# Binder recognition of the Rv2175c C-terminal domain-containing protein

The target is the Rv2175c C-terminal domain-containing protein.

Target sequence: MTIELDEQTYATLAGPILDQEEFAAALGTTVKGVRSALSDQRIVGVKVGTPKVLHIPEAFLIEAHRANPADVKPEVDAGKRVILPSIQGTIIMLRDMGLNDHEIVIWLFTEHEELGDTPVAMLRRGNRSAVRRAAQSLL

Starting minibinder: NPFQLNIHFTFSKEKVEKMSPAEKAALREEIREIMRQVREALARVLEEVRKTGSEDLIKLARRYKVSLMLLAFPLEQAQ

Predicted complex (target, then binder):
Amino acid sequence: MTIELDEQTYATLAGPILDQEEFAAALGTTVKGVRSALSDQRIVGVKVGTPKVLHIPEAFLIEAHRANPADVKPEVDAGKRVILPSIQGTIIMLRDMGLNDHEIVIWLFTEHEELGDTPVAMLRRGNRSAVRRAAQSLL
Amino acid sequence: NPFQLNIHFTFSKEKVEKMSPAEKAALREEIREIMRQVREALARVLEEVRKTGSEDLIKLARRYKVSLMLLAFPLEQAQ
Repeated sequence: MTIELDEQTYATLAGPILDQEEFAAALGTTVKGVRSALSDQRIVGVKVGTPKVLHIPEAFLIEAHRANPADVKPEVDAGKRVILPSIQGTIIMLRDMGLNDHEIVIWLFTEHEELGDTPVAMLRRGNRSAVRRAAQSLL
Repeated sequence: NPFQLNIHFTFSKEKVEKMSPAEKAALREEIREIMRQVREALARVLEEVRKTGSEDLIKLARRYKVSLMLLAFPLEQAQ
């Protein structure tokens, strides 16, 4: 059983999707830094389009002040974004269950009854434990 | 392999937006039939997991549970 998404469907599900150069620019790093984050499973992307090119949901980025409110410097950190720190553990767990990149993205951006929201929305609000429990319930 | 379900489903919002109401209804029935087949396969896998505790079958059951959840998205889009 395999489910695949086209580019338009992916963008409808996940919101804005960025290629590696766009994601690097949004994160304030290099393409090499984005590839490192992918390799470390800190983010996940799906190859879509013609030709198929990896796109990464912009929603995996969060404003630095929301990730660490105590360390905010308004004139320096205004608009600065970081990778959502809590997502890596969830990506690793889902992949260990045998989910592919399409399935991981669908799971992260679909509303779950036990959460009352999408896993990404829950993680962006800091509710990491509820998301991990939801992923563990697939066991 | 009696537990393997060989279904490849590709969803395209662009195609669905161009569908007539009759074509959307047919697509919804196709998705519901896939879901029925996944539920039946999951039941067979879970019964075998009870007998054997197979780790491979436990992983397969997880994939089928996730597949049912993931099929809800294209079903809703085909409304």

All structures and outcomes described here are computed predictions, and none has been measured experimentally.

## 1. V66M+F73G

With V66M+F73G introduced, the binder's predicted affinity for the target falls. In the starting design, V66 on the binder's third helix rests against target L99 and L138, and F73 covers target T9 and L13. Methionine needs more room than valine, while glycine gives up the ring and favors a helix less. Either could be costly, but the mutant cannot be placed reliably on the target. The starting design remains the running best.

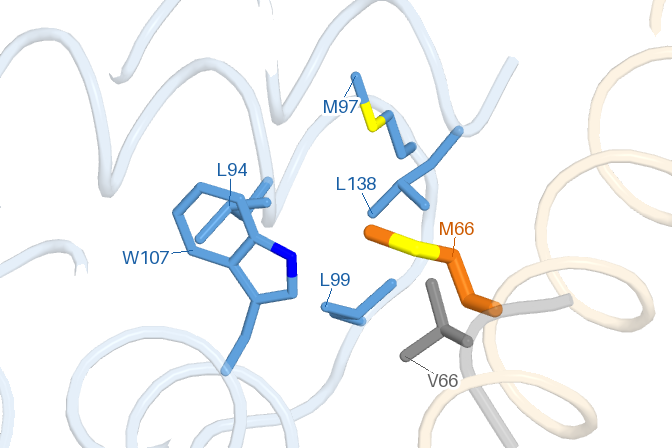
V66M near target L99, W107 and L138, with the old side chain in gray, the new one in orange and target residues in blue. These views use one predicted model apiece and draw its polar contacts as dashes; only those that persist from model to model count as bonds in the text.

## 2. S67D+L70V

Once S67D+L70V is in the sequence, affinity is expected to be much lower. Binder L70 lies among target I3, E103, I106 and W107, and S67 grazes target M1 and I3. The new binding mode is uncertain, but valine plausibly underfills this largely hydrophobic site while aspartate puts a charge beside it. Neither replacement is kept.

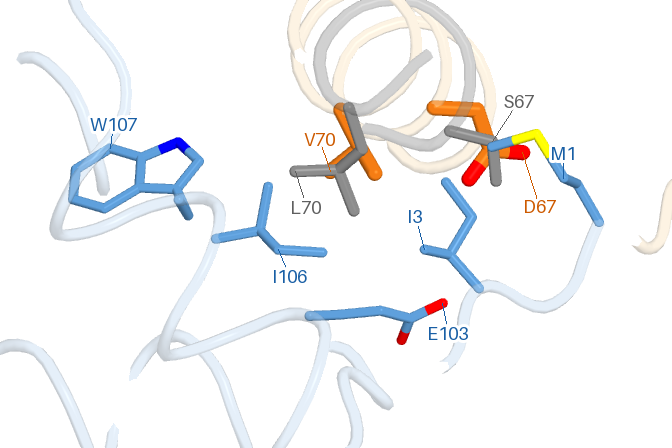
L70V and S67D with target M1, I3, E103, I106 and W107.

## 3. V38E+R62K

Once V38E+R62K is introduced, the modelled interaction weakens. Lysine preserves arginine's contacts with target L138 and L139, and E38, on the second helix, only brushes target M1. Elsewhere, binder F9 loses its backbone hydrogen bond to target E4, and binder I34 leaves target M1. A charge replacing valine may disturb the packing around the target's N-terminus. The pair is dropped.

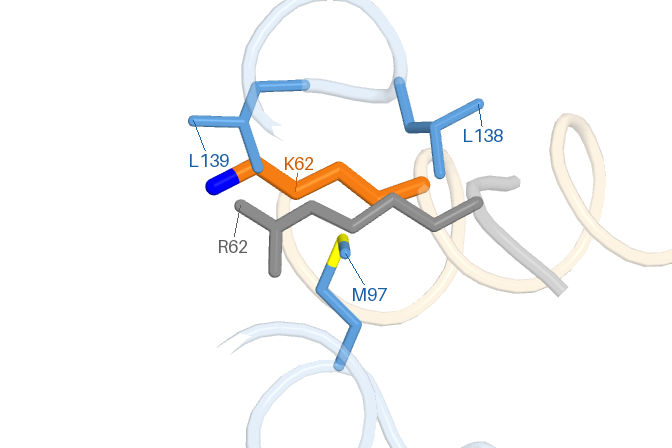
R62K beside target M97, L138 and L139.

## 4. F11L+L71A

The predicted grip of the F11L+L71A mutant loosens sharply. In the running best, binder F11 pairs its backbone with target E4 and leans on target T9, while L71 covers target M1 and I3. Leucine keeps a sizeable hydrophobic group at 11, whereas alanine removes most of one at 71. That makes L71A the likelier cause, though no dependable complex emerges to check this. Both are discarded.

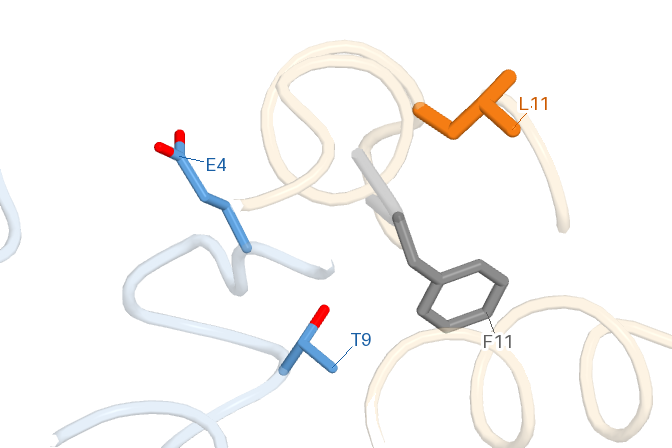
F11L overlaid on the earlier design's pose, with target E4 and T9.

## 5. K13N+Y64V

With K13N+Y64V introduced, computed affinity falls. Binder K13, at the start of the first helix, has a backbone hydrogen bond to target T9 and lies against target T9 and T12. Y64 has no lasting target contact, so shrinking it may act through the binder's own fold. The mutant's placement is too uncertain to separate these effects, and it is set aside.

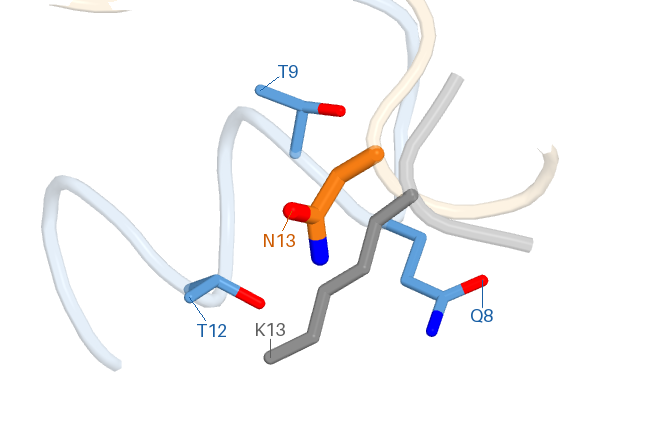
K13N near target Q8, T9 and T12.

## 6. K65Y+V66P

Once K65Y+V66P is in the sequence, predicted affinity is far lower. Binder K65 makes no persistent target contact, but V66 meets target L99 and L138. Proline lacks the amide hydrogen needed in mid-helix and probably distorts this binding surface, although the model settles on no clear arrangement. The starting design stays in place.

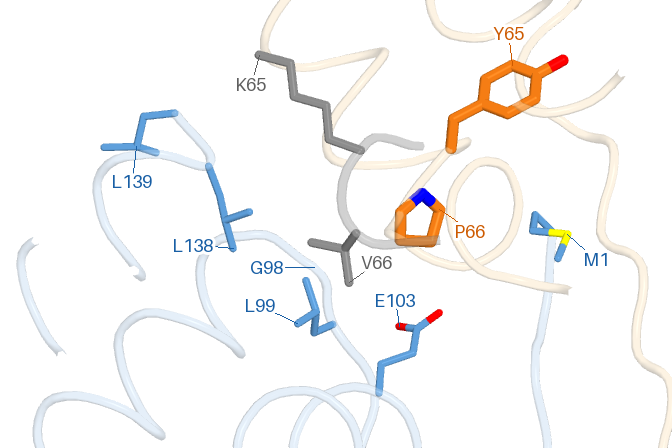
V66P and K65Y overlaid on the earlier design's pose, with target residues including L99, E103, L138 and L139.

## 7. K13G+R62H

Once K13G+R62H is introduced, the predicted interaction strengthens greatly. Glycine gives up lysine's packing against target T9 and T12, but its backbone now hydrogen-bonds to target D6 as well as T9. Having no side chain may let the first helix approach more closely.

Histidine keeps arginine's contacts with target L138 and L139, and also lies against target M97 and hydrogen-bonds to its backbone. Binder K59 gains contact with that methionine too. Around target M1, binder L5 and V38 take over from I34 and L71. The two replacements cannot be credited separately, and together they form the new running best.

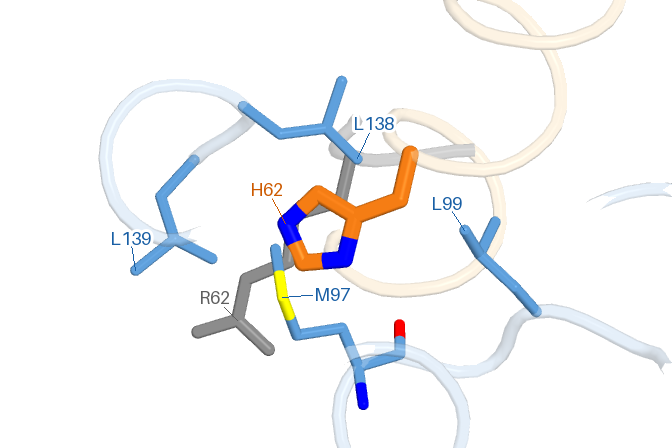
R62H among target M97, L99, L138 and L139.

## 8. F9K+H62G

The modelled grip of the F9K+H62G mutant loosens greatly, and the binder shifts. On the binder's strand, K9 keeps the backbone bond to target T2 but loses the one to E4. G62 trades histidine's packing and its bond to target M97 for a backbone bond to target L138. Weaker strand pairing and a more flexible helix could both contribute. Neither replacement is retained.

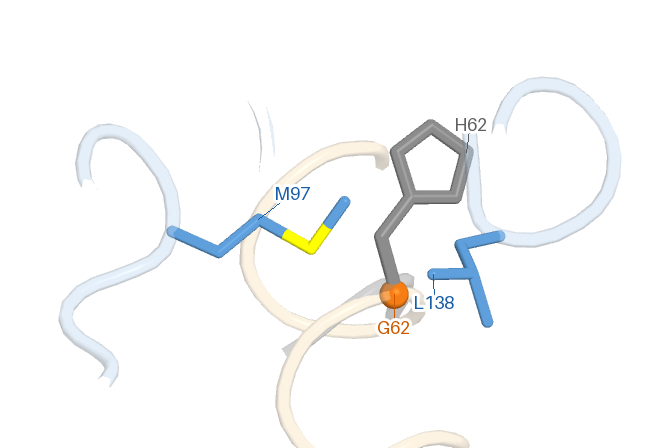
H62G with target M97 and L138, the old binder superposed on the new pose.

## 9. E14D+R63F

With E14D+R63F introduced, predicted affinity drops steeply. Binder R63 lies against target G98 and forms a salt bridge with target E103, whereas phenylalanine finds no stable partner. D14 gains a backbone hydrogen bond to target D6 but brings two negative charges close together. The binder moves, and its L5 and I7 lose backbone bonds to target M1 and T2. The missing salt bridge is a plausible cause, and the pair is rejected.

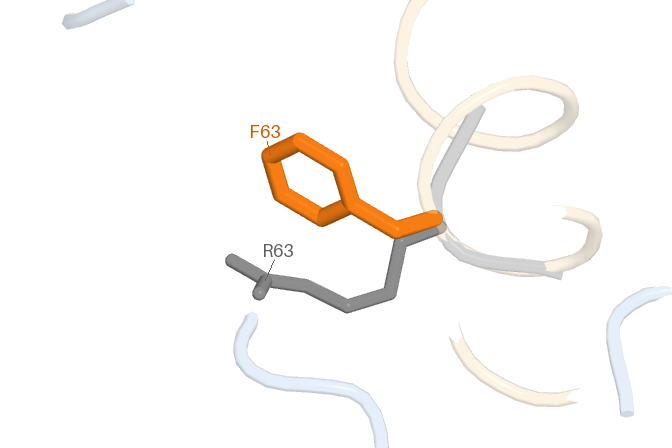
R63F, with the old binder superposed on the new pose and no target residue near enough to draw.

## 10. F11L+K59D

Once F11L+K59D is in the sequence, affinity is expected to be much lower. In the running best, binder F11 touches target L5 and T9, and K59 reaches target M97 and G98. Aspartate is shorter than lysine and reverses the charge near an acidic region that includes target D96 and E103. Repulsion is possible, but the complex is poorly defined and F11L is again not isolated. The running best stands.

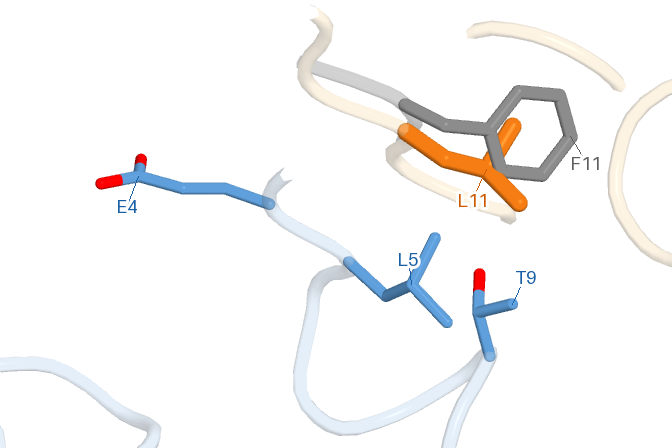
F11L overlaid on the earlier design's pose, with target E4, L5 and T9.

## 11. E17R+L71M

Once E17R+L71M is introduced, the computed interaction weakens. Arginine, on the first helix, keeps glutamate's hydrogen bond to target Q8 and adds one to T9, along with a salt bridge to target D6. M71 touches target M1 where leucine touched I3. The binder shifts, however: its F11 now pairs with target T2, and its L5 and I7 lose their hold on target M1. The attractive new contacts apparently fail to repay this slip in strand alignment, and the mutant is dropped.

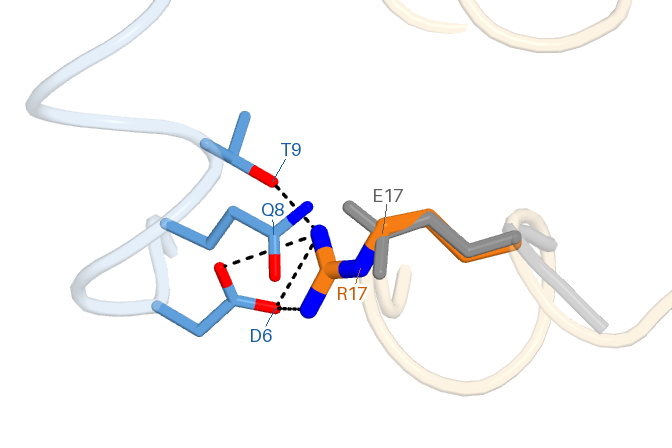
E17R with target D6, Q8 and T9, the old binder superposed on the new pose.

## 12. G13N+R63H

The predicted grip of the G13N+R63H mutant loosens markedly. Asparagine touches target T9 but loses glycine's backbone bond to target D6. H63 hydrogen-bonds to the backbone of target M1 in place of the salt bridge to target E103, and neighboring H62 loses its bond to target M97. Histidine is probably too short and too weakly charged to stand in for arginine, though either replacement may matter. Neither is kept.

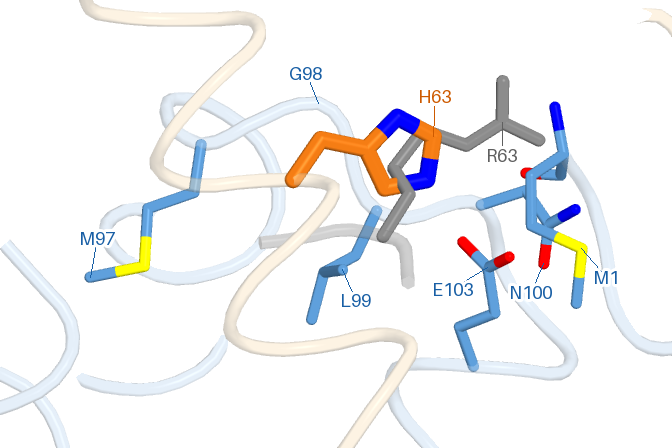
R63H near target M1, M97, G98 and E103.

## 13. Q4H+P74L

With Q4H+P74L introduced, predicted affinity rises. Binder position 4, in a loop, has no consistent target contact before or after. In the third helix, P74 only skims target L5, whereas leucine settles against it and restores a backbone amide hydrogen. Binder V66 also gains contact with target W107, and binder S12 and E14 engage target D6 further, although F73 leaves target T9. The contacts point to P74L, without excluding a role for Q4H. This mutant becomes the running best.

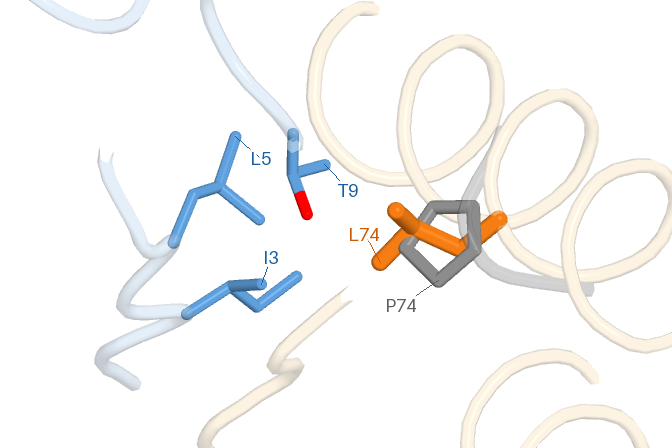
P74L beside target I3, L5 and T9.

## 14. S12T+H62S

Once S12T+H62S is in the sequence, predicted affinity is essentially unchanged. T12, in the loop after the binder's strand, still touches target D6 but lacks serine's hydrogen bond. S62 gives up histidine's packing and its bond to target M97, bonding instead to the backbone of target L138. Histidine therefore seems dispensable here, which cautions against crediting it alone for the gain in mutant 7. The running best is unchanged.

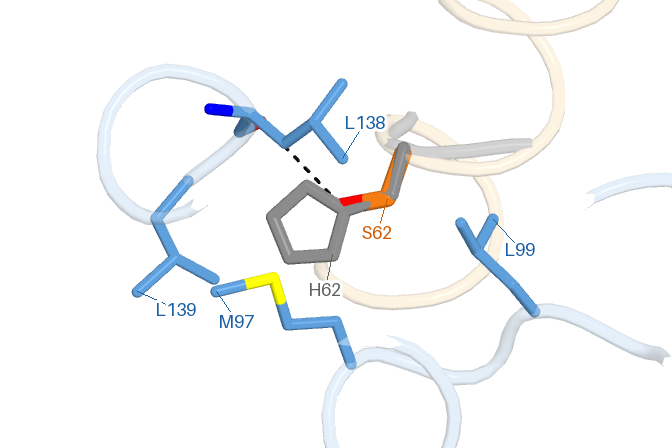
H62S among target M97, L99, L138 and L139.

## 15. K59Y+A61V

Once K59Y+A61V is introduced, the modelled interaction persists much as before. Tyrosine makes only glancing contact with target M97 and G98, where lysine sat more closely, and V61 just reaches target L138. A positive charge at binder position 59 thus appears unnecessary, and the trouble in mutant 10 may lie in adding a negative one. The pair is not adopted.

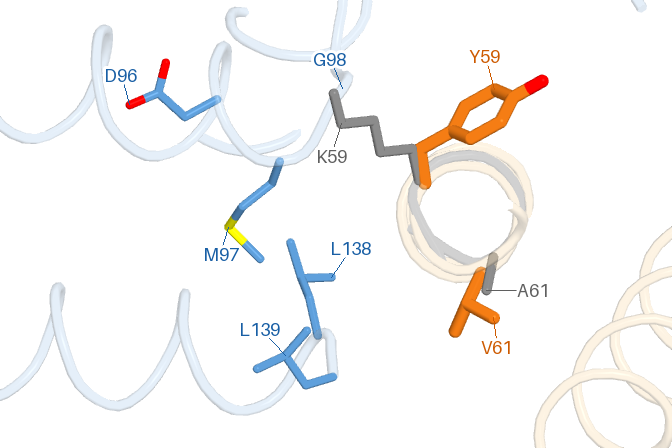
K59Y and A61V with target D96, M97, G98, L138 and L139.

## 16. F9D+G13S

The predicted grip of the F9D+G13S mutant loosens. Aspartate, a poor strand former, loses phenylalanine's backbone bonds to target T2 and E4, and binder F11 loses its own to target E4 and D6. Serine at 13, like asparagine before it, bonds to target T9 but not D6. The strand pairing appears to come undone, with either replacement possibly responsible. Both are discarded.

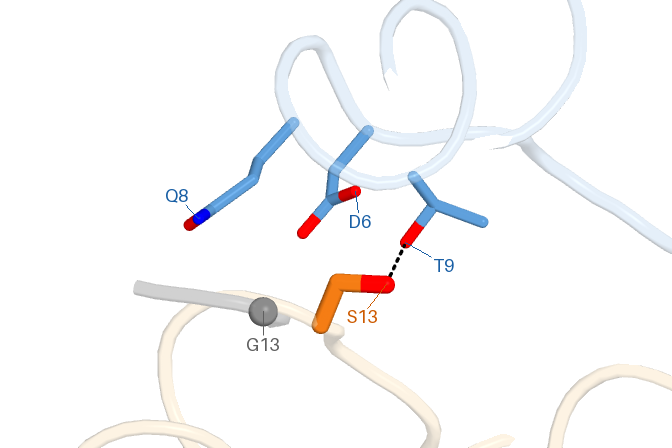
G13S near target D6, Q8 and T9.

## 17. E14N+A61R

With E14N+A61R introduced, computed affinity holds roughly steady. Asparagine keeps the backbone bond to target D6, removes the neighboring like charge and touches target Q8. R61 only grazes target L139. The lack of a gain suggests that repulsion from binder E14 costs little, and the running best stays.

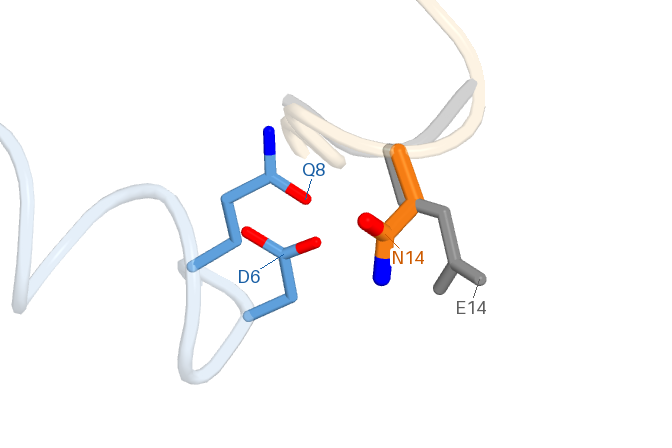
E14N beside target D6 and Q8.

## 18. F11L+A61K

Once F11L+A61K is in the sequence, affinity is expected to be about the same. Leucine preserves phenylalanine's backbone bonds to target E4 and D6 and its contact with target T9. K61 meets target L139 and hydrogen-bonds to its backbone, while binder S12 and E14 lose some contact with target D6. Tolerance of F11L here suggests that L71A and K59D drove the losses in mutants 4 and 10, although the backgrounds differ. The pair is not carried forward.

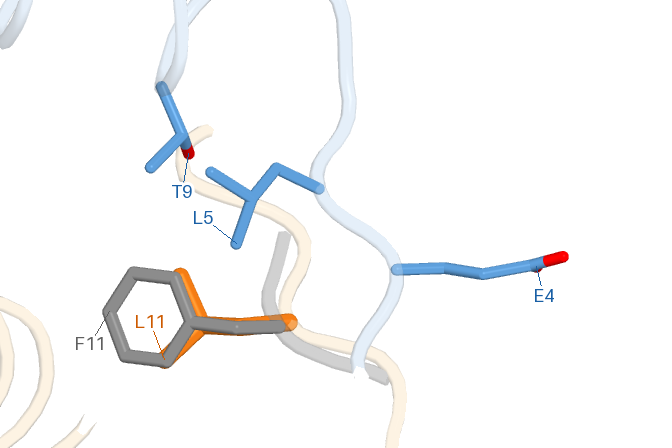
F11L with target E4, L5 and T9.

## 19. E17Q+K65T

Once E17Q+K65T is introduced, the predicted interaction remains largely unaltered. Glutamine keeps the hydrogen bond to target Q8, which evidently needs no charge. Threonine still touches target L138 but loses lysine's bonds to the backbone of target L138 and L139. Those bonds, at the target's C-terminus, may be too exposed to add much. The running best is retained.

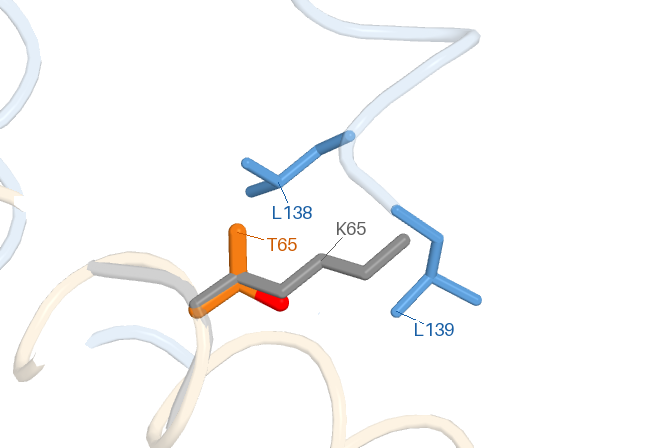
K65T beside target L138 and L139.

## What the target wants from a binder

The best design overall is mutant 13, which carries Q4H+K13G+R62H+P74L. It is predicted to bind far better than the starting design, with a confidently modelled interface.

Final sequence: NPFHLNIHFTFSGEKVEKMSPAEKAALREEIREIMRQVREALARVLEEVRKTGSEDLIKLAHRYKVSLMLLAFLLEQAQ

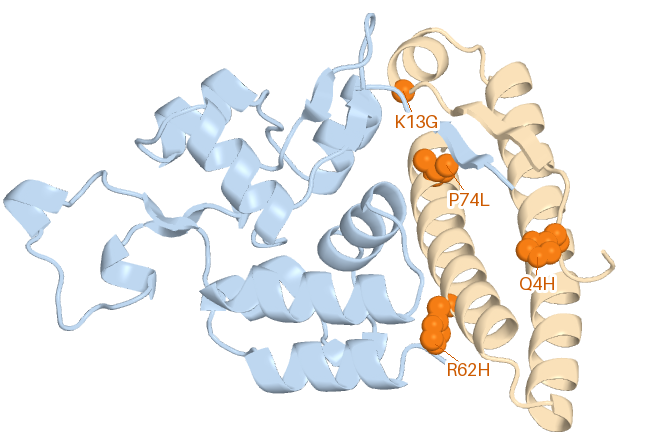
The final complex, with the target in pale blue, the binder in pale orange and side chains that differ from the start as orange spheres.

The predictions favor a binder strand that pairs with the target's N-terminus, through backbone bonds from binder L5, I7, F9 and F11 to target M1, T2, E4 and D6. Position 9 does best as phenylalanine, while 11 can also be leucine. Glycine is preferred at 13, where its backbone reaches both target D6 and T9.

They also favor a hydrophobic face on the third helix. Binder V66, M69 and L70 cover the patch around target L99, I106 and W107, while L71, F73 and L74 meet target I3, L5, T12 and L13. Beside this face, arginine at 63 supplies the salt bridge to target E103. Binder positions 12, 14, 17, 59, 61, 62 and 65 accept at least some alternatives with little predicted effect.

Since all replacements come in pairs, the warnings are inferences. The predictions argue against charges at binder position 9, acidic residues at 38, 59 or 67, smaller side chains at 70, 71 or 73, proline within the binding helix, and loss of R63. New contacts appear to be of little use if the strand slips out of alignment.